The target is an OmpR/PhoB-type domain-containing protein from Actinomycetota, and the binder is an antibody Fv.

Target sequence: MQRRGRGAPEEVPSITVGSLVINPQQRDVRLDGVPIRLTRREFDVLAYLAGRVGRVVSRRELLTQVWQQDRIGEEQTIDVHISWLRRKLGETAAAPRFLHTVRGVGVKLVEPE

Starting design: VH: QVQLQQSGPRLVRPSQTLSLTCAISGDSISNTAVMWSWIRQSPSRGLEWLGRTYYLGKFSNYYAVSVKSRITVNPDTSRNQFTLQLNSVTPEDTALYYCARETFGHTTNYYLDYWGQGTLVTVSS VL: QSALTQPASVSGSPGQSITISCTGTSSDILDLDSLSWYQQHPDKAPKVLLYDVEKRPSGVSSRFSGSKSGNTASLTISGLQAEDQADYHCSSYANDGSWVFGGGTKLTVL

A model of the two together, with the target as the first chain:
């Protein structure tokens, strides 16, 4: 019998962005080999951005895709999660490495220089 | 050692603005590794988080949905303190108010490690 | 109603171990791996006992320990002492970045 399953859910690969390694299947994140402890939503935001490295993602896109919400006014939740992710990645908005804000547009994950 | 010292009026009339101050010693309000919160406690609601301010290149605020329309948290770097303003108070806002520091680290999630002494605010005519 | 449920009261005798539970209603609201515990004596501010379910800050007695199974976190106090008589609060970060507190548990030392 041919396999009946779809390959996509069982074949989600780890994503590597420089020294950052994200395993969506295990929900594991490592920076320079060191485990990073993330909340559920912090992981979901990071994984979403890591699937779109270099692409600017808006706060509304994150709300709709990660929180499954489309209500105006919830965008401060995104800002808080980006701030916490930066801190856990060892960076700040003033000295970004992985997470870059594009003012008026959104945020992107990039490989550091 | 970090200490949070609260001050402000203990009696506020309905419809007025509740205003409290939390002065920080042993740390900076601009410390990028922490956040600064207001929490209140009442017999009917228990402990209830109200909102925070934090500095990551600029100050940002985040407020609990239940009070978002009425609350402002203002950092003051020159005095190393932050204030709570809660507008249009009712007797339901009668509570013991605390300021607290939120900490986290690279491998640690959040918790509230230092608390102010508490200020009982009564809203009554 | 809080998304974290604690018993209203528990009691124990000196030298015994007691456990206080804290149960979350849904993992899609709360991150129970970020759960913390606070001790509050009468007329005093809360003081953190545990964070990240089981970790103790410097200066907290090893008589306080934490665990989690499923949606229930537990604070265990071993070798119960009179000064452990206090209110105990659990708290967790919500997925939206707010804090949620349990209703609190009054511990009486008999």

The site spans helical residues Arg40 to Glu42 and much of Gln76 to Leu89, plus loop residues such as Arg37 and Ala93. Binder residues are marked VH or VL, and unmarked residues belong to the target. Numbering is sequential along each chain. All structures and outcomes here are computed predictions, untested by experiment. Each step mutates the parent, the best design so far.

## Step 1: VL 96

VL aspartate 96, which grazes Thr77 and His81, changes to leucine. Is the predicted effect on affinity positive, negative, or null?

Result: Negative, so the parent stays. The variant cannot be placed reliably on the target, leaving no contacts to explain the loss.

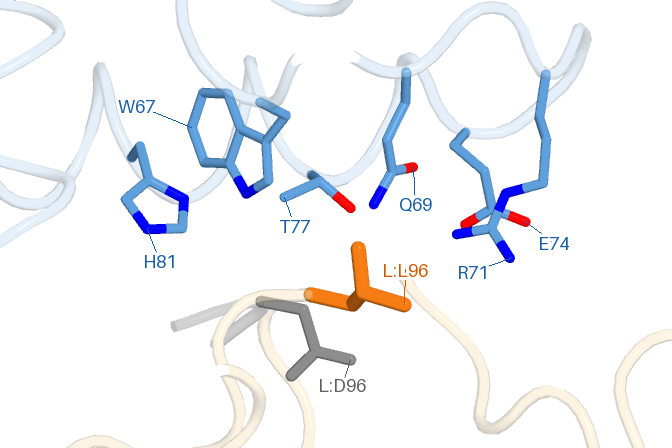
VL aspartate 96 (gray) to leucine (orange), with target residues including Thr77 and His81 in blue. The close-ups each come from a single predicted structure, whose polar contacts are dashed; only those that persist from model to model count as bonds in the text.

## Step 2: VH 35 and 106

This step pairs VH methionine 35 to asparagine with VH histidine 106 to arginine. The methionine rests on Trp84, while the histidine touches Ile36 and Lys88 and hydrogen-bonds to the latter's backbone. Is the variant predicted to bind better than the parent, worse, or the same?

Result: Better, and both mutations carry forward. VH Asn35 still touches Trp84 and adds a hydrogen bond to Arg87. VH Arg106 keeps the Lys88 bond and pairs backbone to backbone with Arg37. VH Arg52 and VH Tyr54 also settle against Trp84. The added bonds and packing may help, but neither mutation can be credited alone.

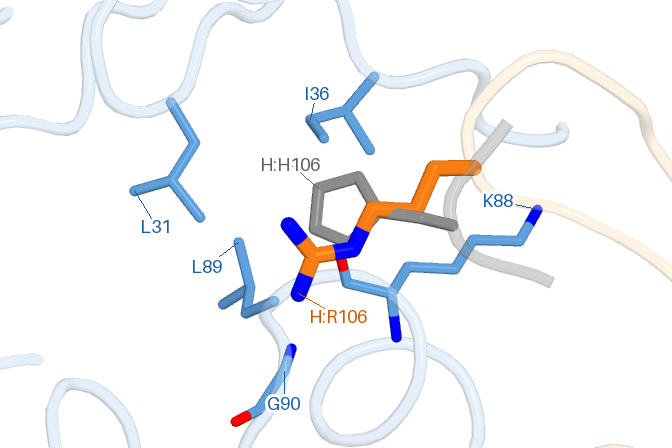
VH histidine 106 to arginine, near Ile36 and Lys88.

## Step 3: VH 35 and 54

The mutations are VH asparagine 35 to glutamine and VH tyrosine 54 to proline. The asparagine contacts Trp84 and Arg87, and the tyrosine lies against Ser83 and Trp84. Is this variant predicted to be the better binder?

Result: No, predicted worse. VH Gln35 keeps the Arg87 hydrogen bond but leaves Trp84, as does VH Arg52. VH Pro54 makes no lasting contact. Thinner packing around Trp84 is a plausible cause.

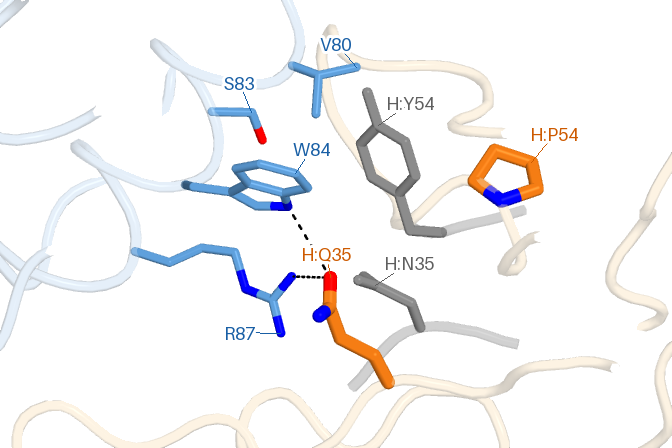
VH asparagine 35 to glutamine and VH tyrosine 54 to proline, with Ser83, Trp84 and Arg87.

## Step 4: VL 30

VL leucine 30, which has no stable target contact, changes to aspartate. Is the modelled effect on affinity positive, negative, or null?

Result: Positive, giving a new parent. VL Asp30 lies against Arg40 and Arg41 and forms a salt bridge with Arg41. Although contacts also shift elsewhere, the likely benefit is that an idle side chain now complements a basic patch.

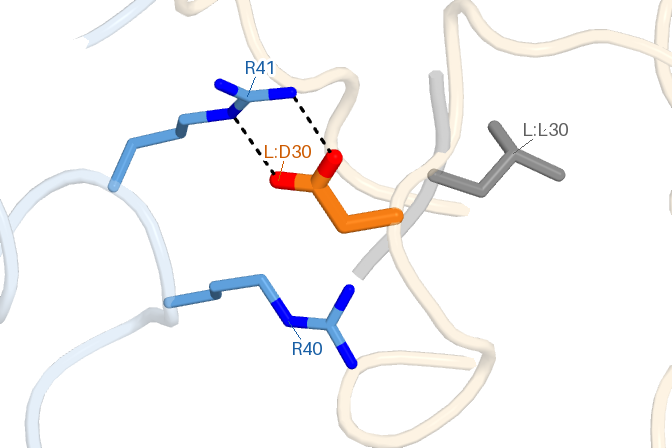
VL leucine 30 to aspartate, beside Arg40 and Arg41.

## Step 5: VH 109 and VL 95

VH asparagine 109 to arginine comes with VL asparagine 95 to serine. The first asparagine touches Arg37, while the second touches Arg41 and has a backbone hydrogen bond with Trp67. Is predicted binding better, worse, or the same?

Result: Far worse, and no reliable bound structure emerges. An arginine beside Arg37 could cause repulsion, but the serine's share is unknown.

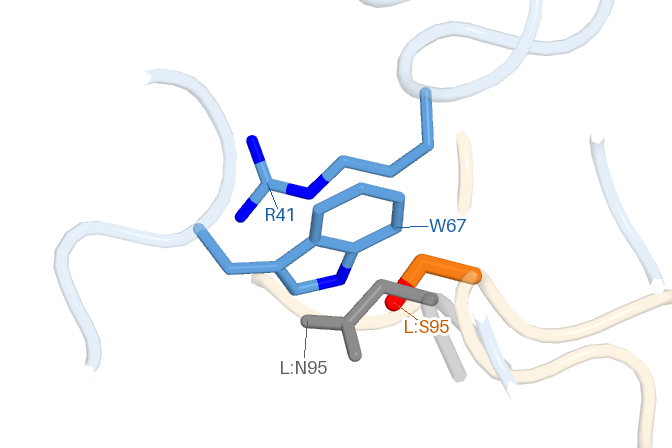
VL asparagine 95 to serine, with Arg41 and Trp67.

## Step 6: VH 56

VH leucine 56, nestled against Ser83, Arg87 and Thr92, changes to aspartate. Is this variant predicted to be the better binder?

Result: Yes, predicted better, and it becomes the parent. VH Asp56 stays against Arg87, hydrogen-bonds to Ser83 and pairs its backbone with that of Ala93. A short carboxylate seems to suit the neighbouring hydroxyl and arginine, outweighing some lost Trp84 contacts elsewhere.

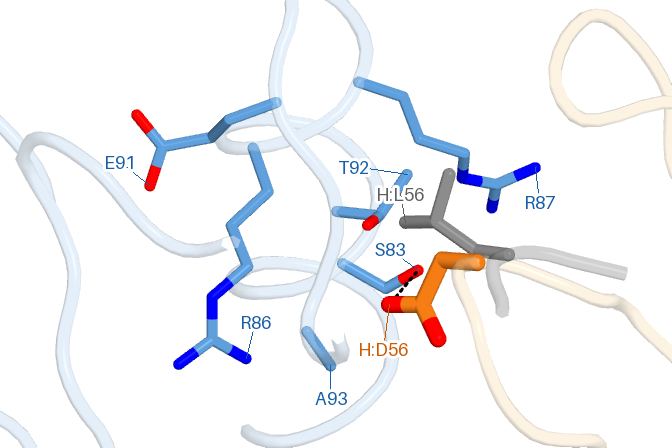
VH leucine 56 to aspartate, among Ser83, Arg87, Thr92 and Ala93.

## Step 7: VH 56 and 57

Here VH aspartate 56 to histidine joins VH glycine 57 to glutamine. The aspartate engages Ser83, Arg87 and Ala93, while the glycine only brushes Thr92 and Ala94. Is the predicted effect on affinity positive, negative, or null?

Result: Strongly negative. Both new residues touch Thr92. VH His56 bonds to the Glu91 backbone but loses Ser83 and Ala93, and VH Tyr54 leaves Val80 and Ser83. The combined bulk may push this loop off the helix.

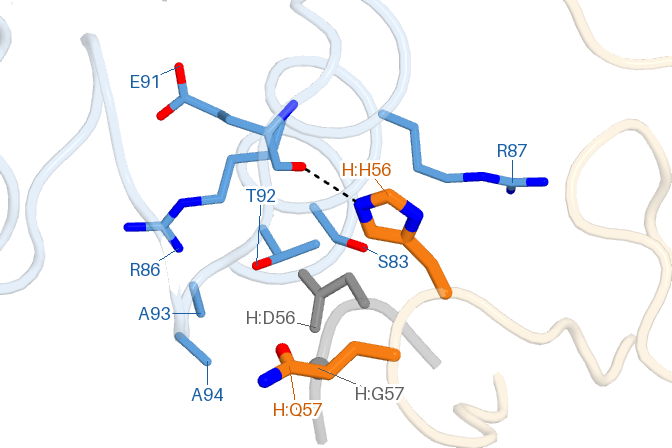
VH aspartate 56 to histidine and VH glycine 57 to glutamine, near Ser83, Glu91 and Thr92.

## Step 8: VH 56

VH aspartate 56, bonded to Ser83 and Ala93, changes to tyrosine. Is binding expected to be better, worse, or the same?

Result: Far worse. VH Tyr56 leans on Arg87 and Thr92 but makes neither bond. Aromatic packing appears to be a poor substitute for those polar contacts.

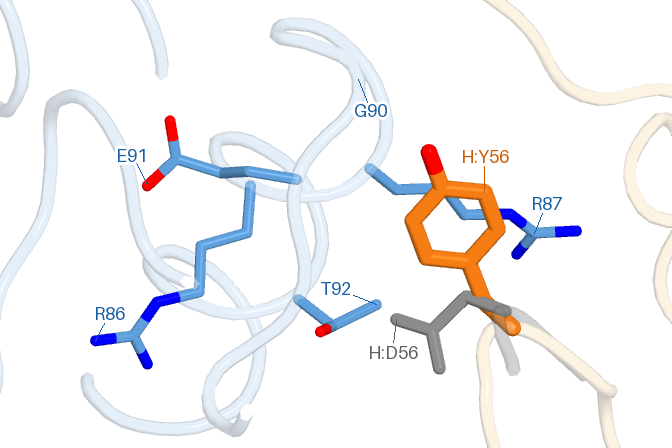
VH aspartate 56 to tyrosine near Arg87 and Thr92, with the old binder overlaid on the new pose.

## Step 9: VH 61

VH asparagine 61, in marginal contact with Gln76, changes to aspartate. Is this variant predicted to be the better binder?

Result: No, predicted comparable, so the parent stays. VH Asp61 likewise only skims Gln76, and is probably too peripheral for its charge to matter.

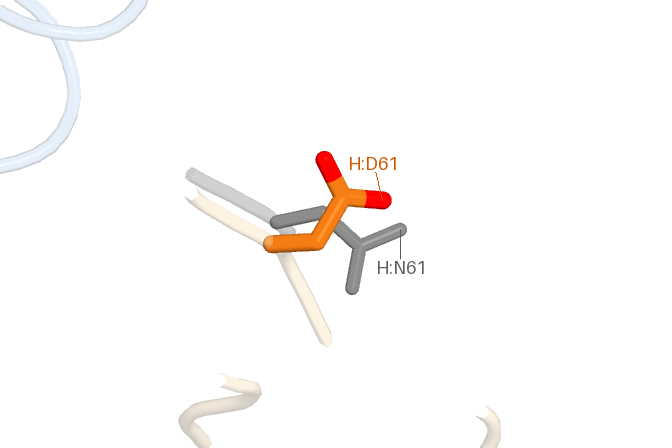
VH asparagine 61 to aspartate, with no target residue close enough to draw.

## Step 10: VH 54

VH tyrosine 54, now lying across Val80, Ser83 and Arg87, changes to histidine. Is the computed effect on affinity positive, negative, or null?

Result: Strongly negative. VH His54 reaches only Arg87, and hydrogen bonds to Gln76 and Lys88 disappear elsewhere. The smaller, more polar ring probably cannot cover the same stretch of helix.

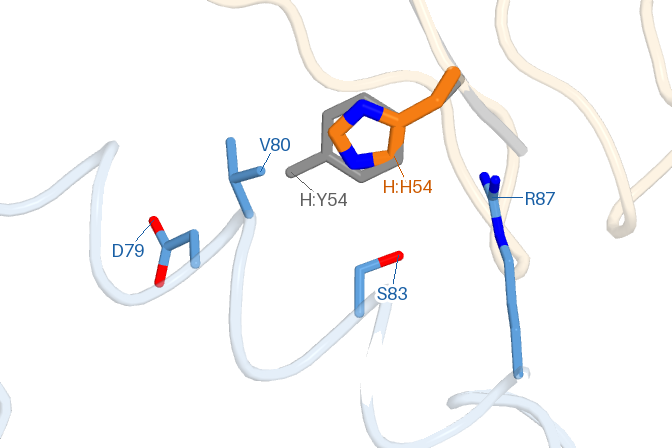
VH tyrosine 54 to histidine, with Val80, Ser83 and Arg87.

## Step 11: VH 56

VH aspartate 56, the partner of Ser83, Arg87 and Ala93, changes to serine. Is predicted binding better, worse, or the same?

Result: Worse. VH Ser56 retains only the Arg87 contact. Being small and polar seems insufficient, which suggests that aspartate's reach or charge matters.

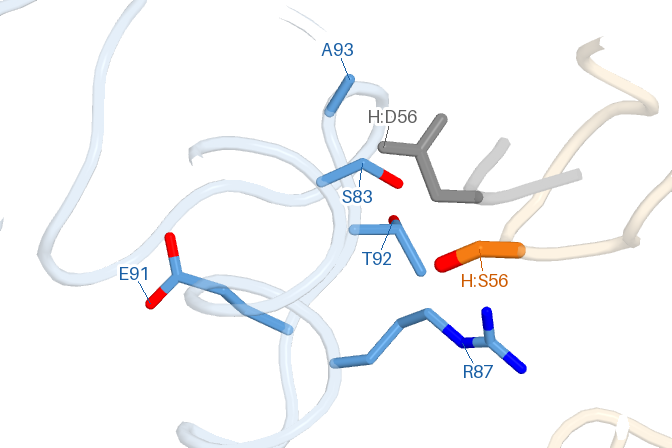
VH aspartate 56 to serine, near Ser83, Arg87 and Ala93.

## Step 12: VH 104 and VL 95

VH phenylalanine 104 to leucine accompanies VL asparagine 95 to threonine. The phenylalanine sits against Trp84, Arg87 and Lys88, and the asparagine contacts Arg41 and Trp67. Is this variant predicted to be the better binder?

Result: No, predicted worse. VL Thr95 preserves the asparagine's contacts, but VH Leu104 keeps only Lys88, and VH Tyr110 loses its hydrogen bond to Glu42. This hints that the ring matters, although neither mutation is tested alone.

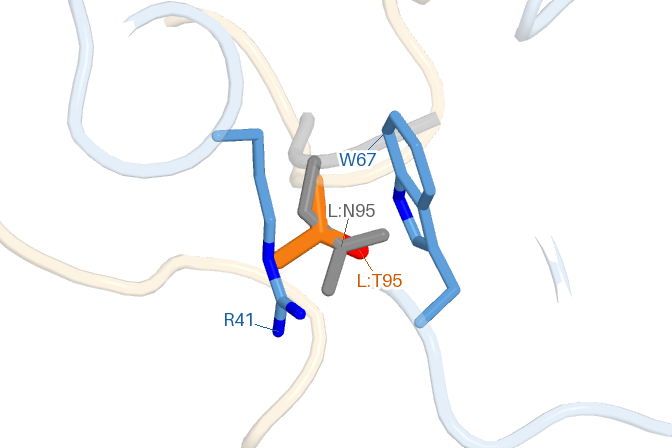
VL asparagine 95 to threonine, with Arg41 and Trp67.

## Step 13: VH 54 and 57

The mutations are VH tyrosine 54 to threonine and VH glycine 57 to leucine. The tyrosine covers Val80, Ser83 and Arg87, while the glycine grazes Thr92 and Ala94. Is the predicted effect on affinity positive, negative, or null?

Result: Strongly negative. VH Thr54 hydrogen-bonds to Arg87 but gives up the ring's packing. VH Leu57 meets Ala93 and Ala94, and VH Asp56 loses its Ser83 bond. Step 10 makes the missing tyrosine a likely cause, though the leucine may contribute.

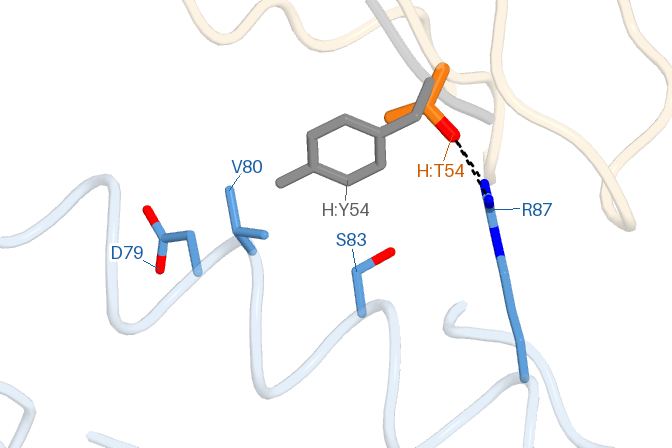
VH tyrosine 54 to threonine, with Val80, Ser83 and Arg87.

## Step 14: VH 108 and VL 96

VH threonine 108 to tyrosine is paired with VL aspartate 96 to tyrosine. The threonine scarcely reaches Arg37, and the aspartate has a backbone hydrogen bond with Thr77. Is modelled binding better, worse, or the same?

Result: Worse. VH Tyr108 only brushes Arg37 and Lys88. VL Tyr96 keeps the bond and adds packing against Trp67, Arg71 and Thr77, but VH Tyr62 and VH Tyr63 lose their hydrogen bonds to Thr77 and Gln76, respectively. Added bulk may disturb that edge, though the contacts leave the cause uncertain.

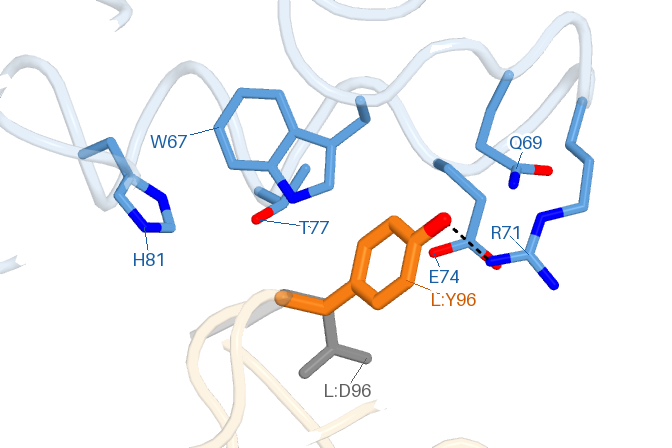
VL aspartate 96 to tyrosine, near Trp67, Arg71 and Thr77.

## What the predictions favor

The best design comes from step 6 and is predicted to bind far better than the start. It carries VH methionine 35 to asparagine, VH leucine 56 to aspartate, VH histidine 106 to arginine and VL leucine 30 to aspartate.

Final design: VH: QVQLQQSGPRLVRPSQTLSLTCAISGDSISNTAVNWSWIRQSPSRGLEWLGRTYYDGKFSNYYAVSVKSRITVNPDTSRNQFTLQLNSVTPEDTALYYCARETFGRTTNYYLDYWGQGTLVTVSS VL: QSALTQPASVSGSPGQSITISCTGTSSDIDDLDSLSWYQQHPDKAPKVLLYDVEKRPSGVSSRFSGSKSGNTASLTISGLQAEDQADYHCSSYANDGSWVFGGGTKLTVL

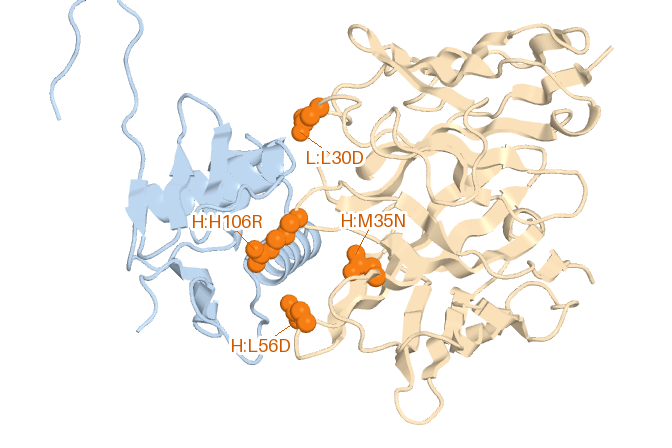
The final complex, with the target pale blue, the binder pale orange and side chains that differ from the start as orange spheres.

The predictions favor aromatic cover on the helix from Val80 to Lys88, most clearly from VH Tyr54 and more tentatively from VH Phe104. They also favor aspartates with definite partners: VL Asp30 at Arg41, and VH Asp56 at Ser83 and Arg87. Peripheral charge at VH 61 adds no evident benefit. VH Asn35 and VH Arg106 are favored as a pair, hydrogen-bonding to Arg87 and to the backbones of Arg37 and Lys88.

The same predictions argue against smaller residues at VH 54, bulky residues or serine at VH 56, and leucine at VL 96. Paired mutations also suggest caution about enlarging VH Gly57, replacing VL Asn95, or placing arginine at VH 109 beside Arg37.